Designing a minibinder against the flagellar export chaperone FliS

The target was the flagellar export chaperone FliS from Rhodospirillales.

Target sequence: MEMNAYRETLFDGAADIAWLTQGWRGLRLYGRKARAAILDGDAAAKAAMIHRADQLLNVMSGILDSSDASELGQRLMTLYTALRYDLLRANAENSLAALDDYESALARLDRDMIKSSESARLP

Starting binder sequence: MSKKEKLRESFKELKSRVRKVFDKRKEKLKEFYEILIKNSPNDKRREFYTILYEEELEELEEEKKEVFKVLEMVFEDILEEIKEEEKQ

This is the structural model for those sequences.
Amino acid sequence: MEMNAYRETLFDGAADIAWLTQGWRGLRLYGRKARAAILDGDAAAKAAMIHRADQLLNVMSGILDSSDASELGQRLMTLYTALRYDLLRANAENSLAALDDYESALARLDRDMIKSSESARLP
Amino acid sequence: MSKKEKLRESFKELKSRVRKVFDKRKEKLKEFYEILIKNSPNDKRREFYTILYEEELEELEEEKKEVFKVLEMVFEDILEEIKEEEKQ
């Protein structure tokens, strides 16, 4: 498989993935709210925010399953699976460390998307 | 474009992609049952598969409704965050 053809497939879709960034923003929002809930000792709020994050992950995963078999889509599916595991740990253990892992993974995602966007702009 | 306008545009596209996913699932469900109905040995078996198809389609529509409720929830939660940021 030639690298140029693969890169063109990814880069042609860069403008069409702006909707993903809003989904990822939702994931970060719920992570912050879950952290605040753990710090406040509010188990109901923690569970609610983690559940909302999980629901959003289900939606985002479902889109990839049926519409995107690219290498980017496969990497996102792997990431979403890891995020679900982090949320499970955070909820079961009241773990701020698990939320640190969750937020770090989302931050790496933002960096990877910036790199892809910059590459797509080259002539 | 403002933050609120970018959010609305992005969620419009996200909803469109989700709708396409469900449209494709409905198409595959229809194709599956069309084969079963076409190859049915009698009218009783054909009616049975038609009923099963209608039940699965109803379940799929209920799942779709739940997914769109999640999207609305996320949209409103982000919009509220933007509104709080603008007050500061």

All structures and outcomes here were predicted by computer, and none was measured in a laboratory.

1. The first variant swapped the binder's leucine 7 to serine and glutamate 81 to tryptophan, and was predicted to bind more weakly than the starting design. Ser7, on the first helix, hydrogen-bonded to the target's Gln22 where leucine had packed. On the second helix, Glu81 had formed salt bridges with the target's Arg25 and Arg32, while tryptophan simply lay against them and Leu29. Losing that charge pairing may have hurt.

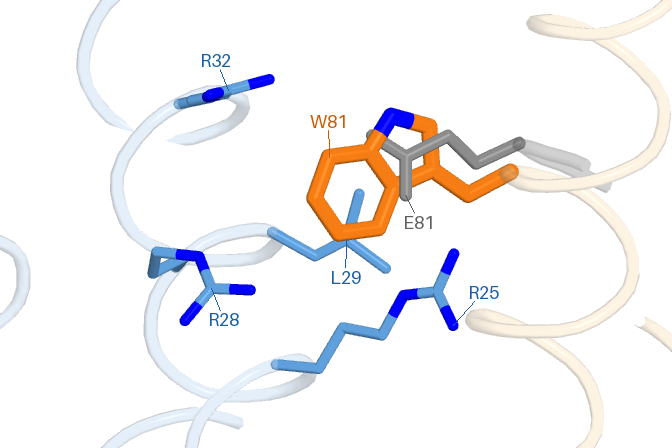
Glutamate 81 to tryptophan near the target's Arg25, Leu29 and Arg32, with the old side chain gray, the new one orange and target residues blue. Each close-up shows one of several predicted models, with close polar atoms joined by dashes; some don't hold up in repeat predictions, and the text doesn't count them.

2. Swapping leucine 7 to histidine and valine 21 to phenylalanine gave a predicted loss. His7 also traded packing for a hydrogen bond to the target's Gln22. Phe21 settled against the target's Gly62, which valine had only grazed, but the binder's Val18 lost hold of the target's Ile63. The bulky ring may have displaced its neighbor.

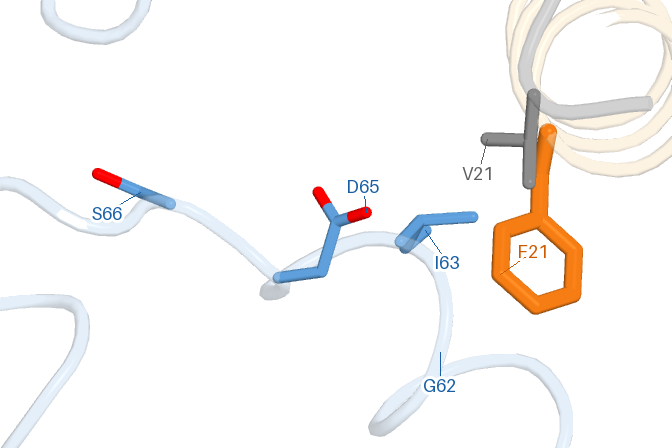
Valine 21 to phenylalanine, beside the target's Gly62, Ile63 and Ser66.

3. With methionine 73 to tyrosine and glutamate 81 to tyrosine, the modelled interaction got weaker. Tyr73 rested on the target's Arg52, as methionine had. Tyr81 packed on the target's Leu29 but offered the nearby arginines no negative charge, and the binder's Val70 left the target's Val59.

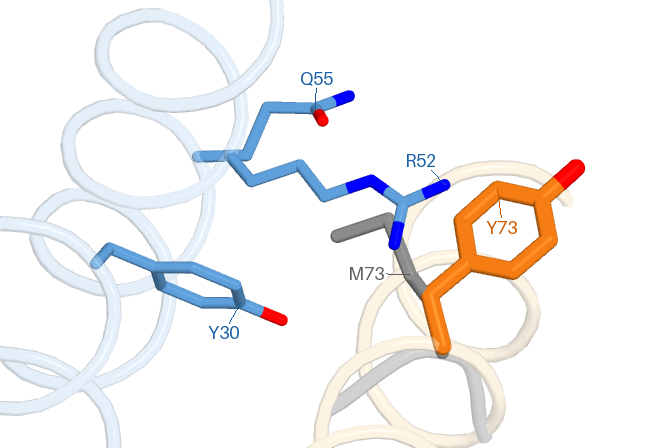
Methionine 73 to tyrosine, with the target's Tyr30, Arg52 and Gln55.

4. Leucine 14 to tryptophan, together with glutamate 81 to lysine, made a poorer predicted binder. Leu14 had packed only on the target's Trp19. Tryptophan added a hydrogen bond to that residue's backbone and reached Gly23, Leu56, Val59 and Met60. Lys81, however, put a positive charge beside the target's Arg32, and repulsion in place of attraction plausibly outweighed the extra packing.

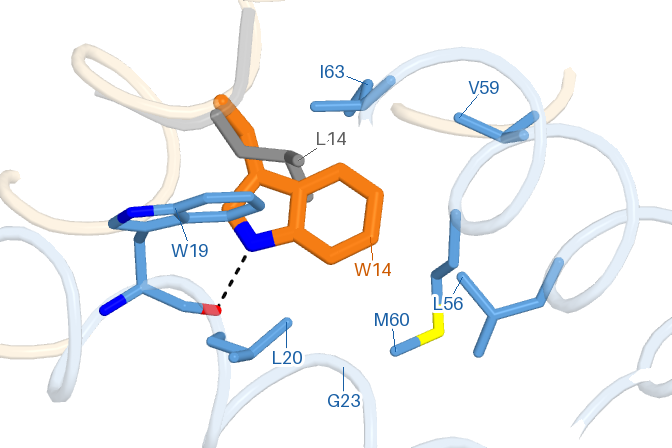
Leucine 14 to tryptophan, among the target's Trp19, Gly23, Leu56, Val59 and Met60.

5. Methionine 73 to glutamate and glutamate 81 to tryptophan brought a large predicted loss. Glu73 might have paired with the target's Arg52, but only packed against it. Trp81 lay on the target's Leu29 and Arg32 without salt bridges, and the binder's Val70 again left the target's Val59. An acid at 73 apparently could not make up for the one removed at 81.

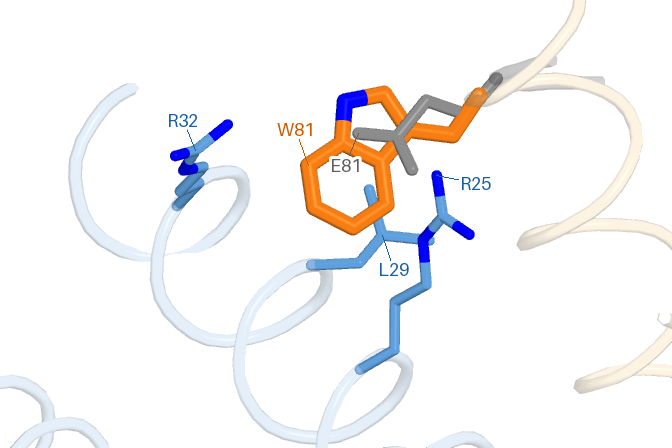
Glutamate 81 to tryptophan, facing the target's Arg25, Leu29 and Arg32.

6. The variant with leucine 14 to phenylalanine and valine 67 to threonine was predicted to bind more tightly. Phe14 kept the contact with the target's Trp19 and extended to Ile63, while Thr67, similar to valine in shape, stayed on the target's Val59. A larger ring filling a hydrophobic patch seemed the likelier cause, though neither swap was tested alone. This became the working design.

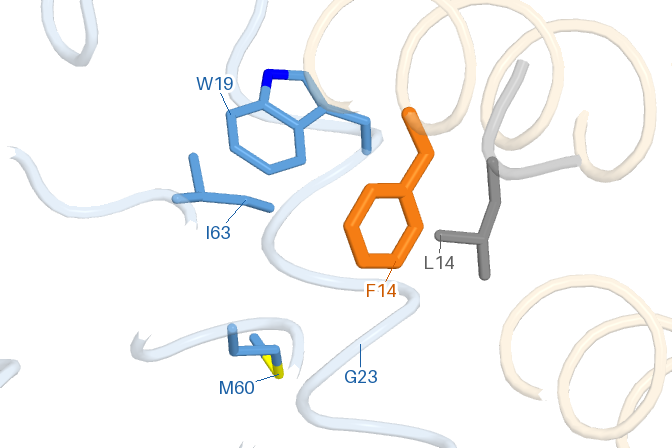
Leucine 14 to phenylalanine, with the target's Trp19, Gly23, Met60 and Ile63.

7. Lysine 24 to arginine and methionine 73 to glutamine left predicted binding about the same. Neither side chain at 24 made a lasting contact with the target, and Gln73 took over methionine's packing on the target's Arg52. Position 73 seemed to tolerate a polar residue. The swaps were not kept.

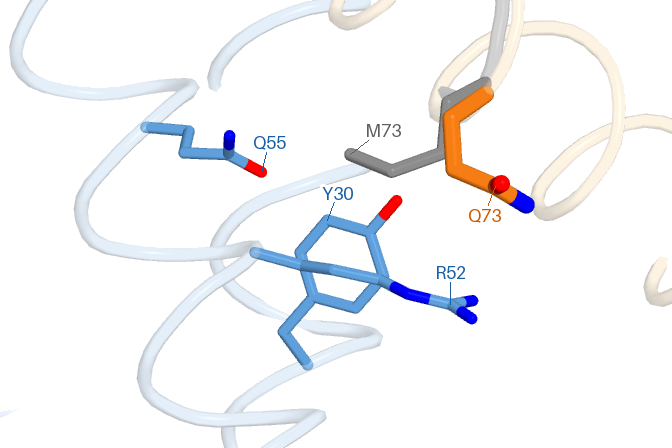
Methionine 73 to glutamine, near the target's Tyr30, Arg52 and Gln55.

8. After swaps of threonine 67 to leucine and glutamate 81 to tryptophan, the modelled interaction got much weaker. Leu67 still touched the target's Val59, but the binder's Val70 no longer did, and its Phe11 came off the target's Gln22. Trp81 spread over the target's Arg25, Arg28, Leu29 and Arg32. Broad coverage of this basic patch appeared a poor substitute for an opposite charge.

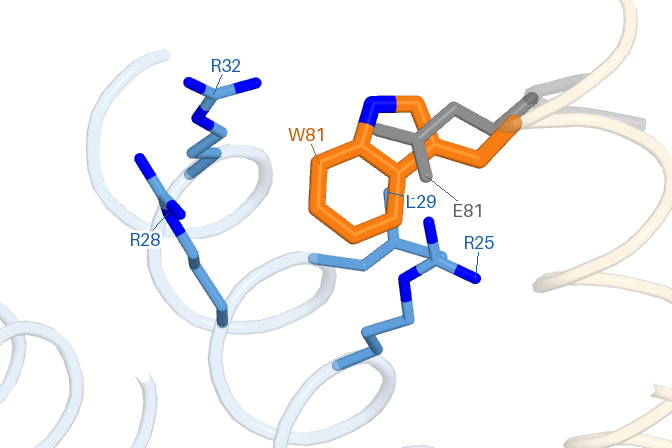
Glutamate 81 to tryptophan, against the target's Arg25, Arg28, Leu29 and Arg32.

9. Phenylalanine 14 to tryptophan and glutamate 85 to lysine produced no clear predicted change, and the working design stood. Trp14 stayed on the target's Trp19, exchanging Ile63 for Gly23 and Leu56. Lys85 gave up glutamate's salt bridge to the target's Arg25, and the binder's Glu81 lost its link to that arginine too. Pairing with Arg25 therefore looked dispensable, unless tryptophan had offset the cost.

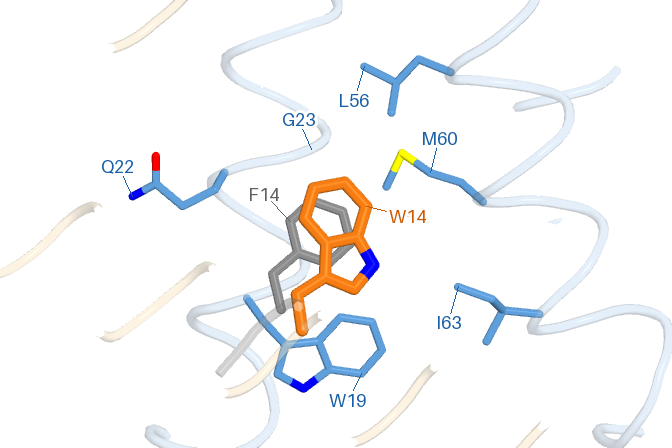
Phenylalanine 14 to tryptophan, with the target's Trp19, Gly23, Leu56 and Ile63.

10. Swapping serine 10 to glutamine and valine 74 to leucine also left the modelled interaction essentially level. Gln10 added a hydrogen bond to the target's Gln22 and packing on Ala18, while Leu74 kept valine's partners, Tyr30 and Leu56. Elsewhere, the binder's Leu71, Ile78 and Ile82 lost contact with the target's Val59, Gly26 and Arg25, respectively. The changes may have cancelled, and neither swap was retained.

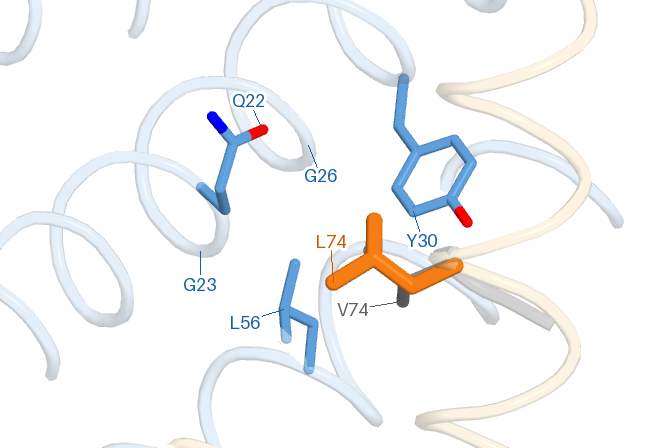
Valine 74 to leucine, beside the target's Gly26, Tyr30 and Leu56.

11. Glutamate 13 to glutamine and aspartate 77 to asparagine made a far poorer predicted binder. Each swap removed a negative charge while preserving shape. Gln13 still packed on the target's Trp19, and Asn77 kept the hydrogen bond and packing with Tyr30, but the salt bridge to the target's Arg52 vanished. That was the most plausible cause, although the binder's Lys3 also came near the like-charged Arg25 of the target.

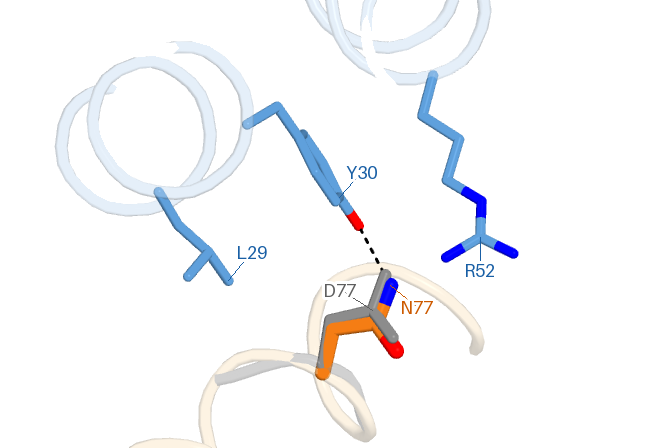
Aspartate 77 to asparagine, with the target's Leu29, Tyr30 and Arg52.

12. With valine 74 to arginine and glutamate 81 to valine, the design was predicted to bind much more weakly. Val74 had nestled against the target's Tyr30 and Leu56. Arginine kept those contacts and hydrogen-bonded to Tyr30 and Gln55, but brought its charge close to the target's Arg52. Val81 touched only the target's Leu29, and the binder shifted position. Both swaps made it more positive opposite an arginine-rich surface, which probably explained the loss.

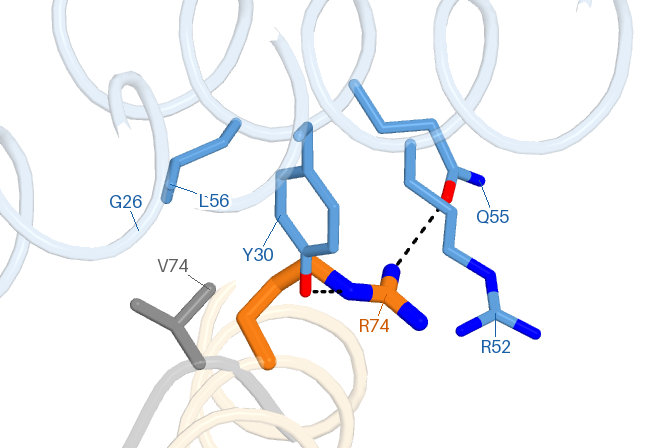
Valine 74 to arginine, among the target's Tyr30, Arg52, Gln55 and Leu56.

13. Phenylalanine 14 to tryptophan and methionine 73 to threonine gave neither a predicted gain nor a loss, so the working design stayed. Trp14 added the target's Leu20, Gly23, Val59 and Met60 to Trp19 and Ile63, and Thr73 remained on Arg52. Meanwhile, the binder's Phe11 and Leu71 lost the target's Gln22 and Val59. Once again, tryptophan's wider reach showed no evident advantage over phenylalanine.

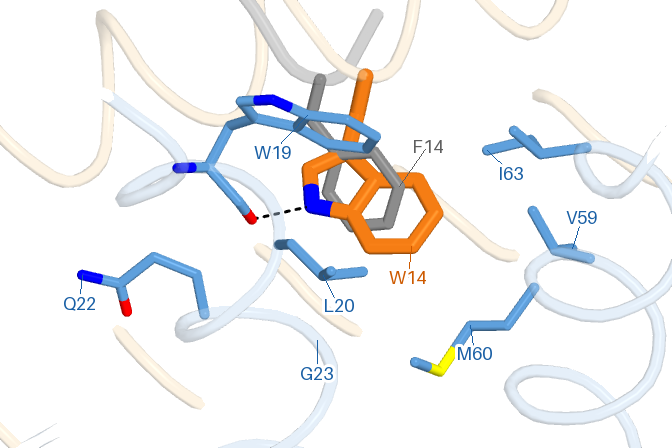
Phenylalanine 14 to tryptophan, surrounded by the target's Trp19, Leu20, Gly23, Val59, Met60 and Ile63.

14. Phenylalanine 11 to tyrosine and arginine 17 to leucine weakened the modelled interaction. Tyr11 did not maintain phenylalanine's packing on the target's Gln22. Leu17 stayed on the target's Trp19 and added its Leu10, but lacked arginine's positive charge, which can interact favorably with an aromatic ring. Either swap could have been responsible.

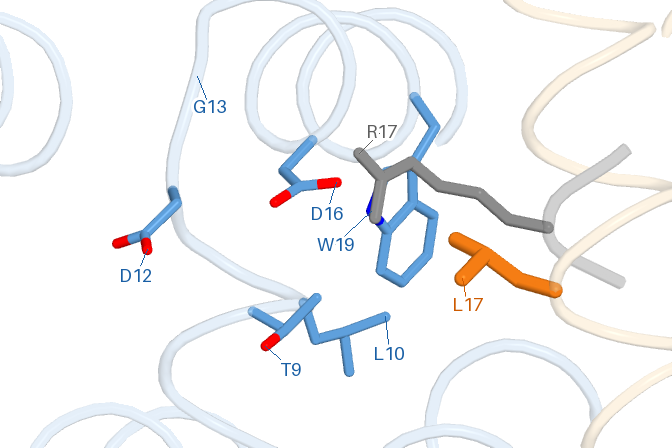
Arginine 17 to leucine, near the target's Leu10, Asp16 and Trp19.

15. A large predicted loss followed methionine 73 to alanine and isoleucine 82 to tyrosine. Alanine scarcely reached the target's Arg52, and Tyr82 only brushed the target's Arg25, where isoleucine had packed. The binder's Thr67 and Val70 both left the target's Val59, and Phe11 left Gln22. Despite new contacts from the binder's Arg17 and Val18, the second helix appeared to have loosened.

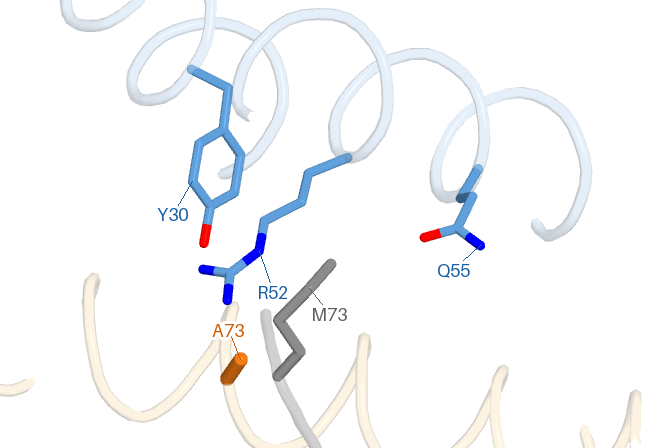
Methionine 73 to alanine, with the target's Tyr30, Arg52 and Gln55.

16. Lysine 24 to arginine and isoleucine 78 to phenylalanine yielded a predicted gain. Arg24 again had no lasting target contact. Phe78 kept isoleucine's packing on the target's Arg25 and Gly26 and added Leu29, so the ring was the likelier contributor, perhaps using the room that glycine leaves. The binder shifted: its Ser10 hydrogen-bonded to the target's Gln22, Phe14 traded Ile63 for Gln22, and its own Arg25 met the target's Ser66, while its Leu7 and Glu13 lost their packing. Both swaps entered the working design.

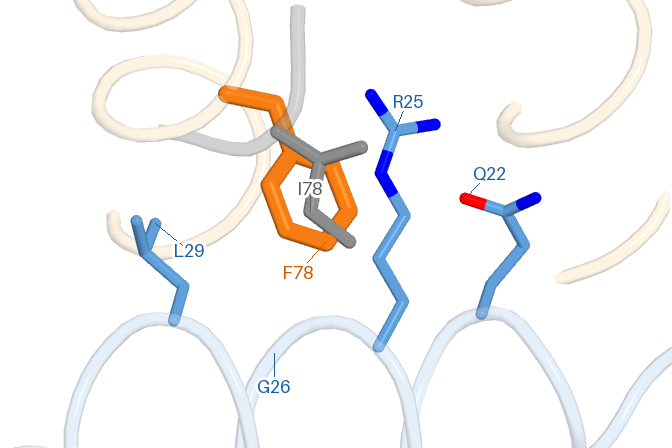
Isoleucine 78 to phenylalanine, against the target's Gln22, Arg25, Gly26 and Leu29.

17. The variant with phenylalanine 11 to leucine and arginine 17 to glutamate was a poorer predicted binder. Leu11 lost the packing on the target's Gln22, and the binder's Ser10 lost its hydrogen bond there. In the working design, Arg17 had packed on the target's Trp19 and formed a salt bridge with Asp16. Glutamate kept only the Trp19 contact, so the charge reversal probably contributed.

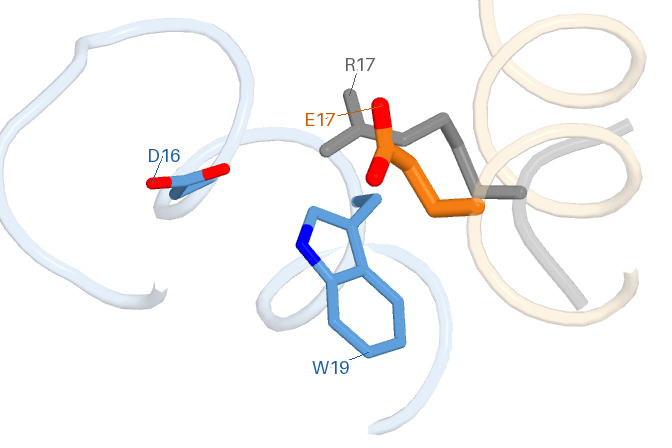
Arginine 17 to glutamate, beside the target's Asp16 and Trp19.

The best design was variant 16, which carried Phe14, Arg24, Thr67 and Phe78. It was predicted to bind much more tightly than the starting design, with a confidently modelled interface.

Final binder sequence: MSKKEKLRESFKEFKSRVRKVFDRRKEKLKEFYEILIKNSPNDKRREFYTILYEEELEELEEEKKETFKVLEMVFEDFLEEIKEEEKQ

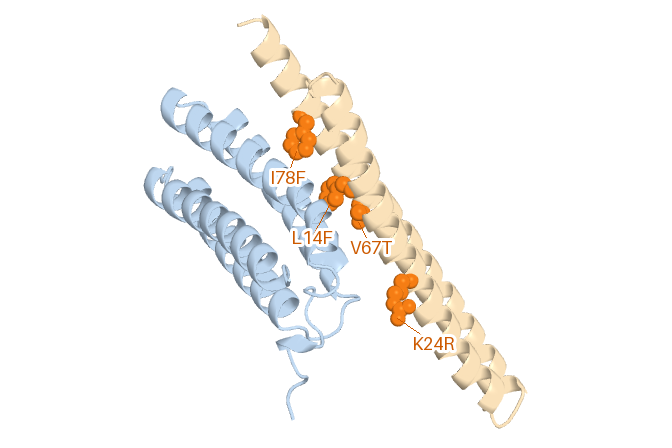
The final complex, with the target pale blue, the binder pale orange and side chains that differ from the start as orange spheres.

Since the swaps always came in pairs, the lessons for single positions remained inferences. The predictions favored a hydrophobic center on the binder: an aromatic ring at 14 against the target's Trp19 and Gly23, and phenylalanine at 78 over its Arg25, Gly26 and Leu29. Compact side chains at 67 and 70 covered the target's Val59, and valines at 18 and 21 covered Ile63. Position 74 suited valine or leucine against the target's Tyr30 and Leu56, while 73 accepted methionine, glutamine or threonine against Arg52.

Around that center, the predictions favored matched charges: the binder's Asp77 with the target's Arg52 and Tyr30, Glu81 with Arg32, and Arg17 with Asp16 and Trp19. They also favored keeping Phe11 against the target's Gln22. They argued against removing the acid at 77 or 81, placing positive charge at 74 or 81, and, more tentatively, shrinking 73 to alanine. Extra packing or hydrogen bonds never rescued a variant that had given up one of those acids.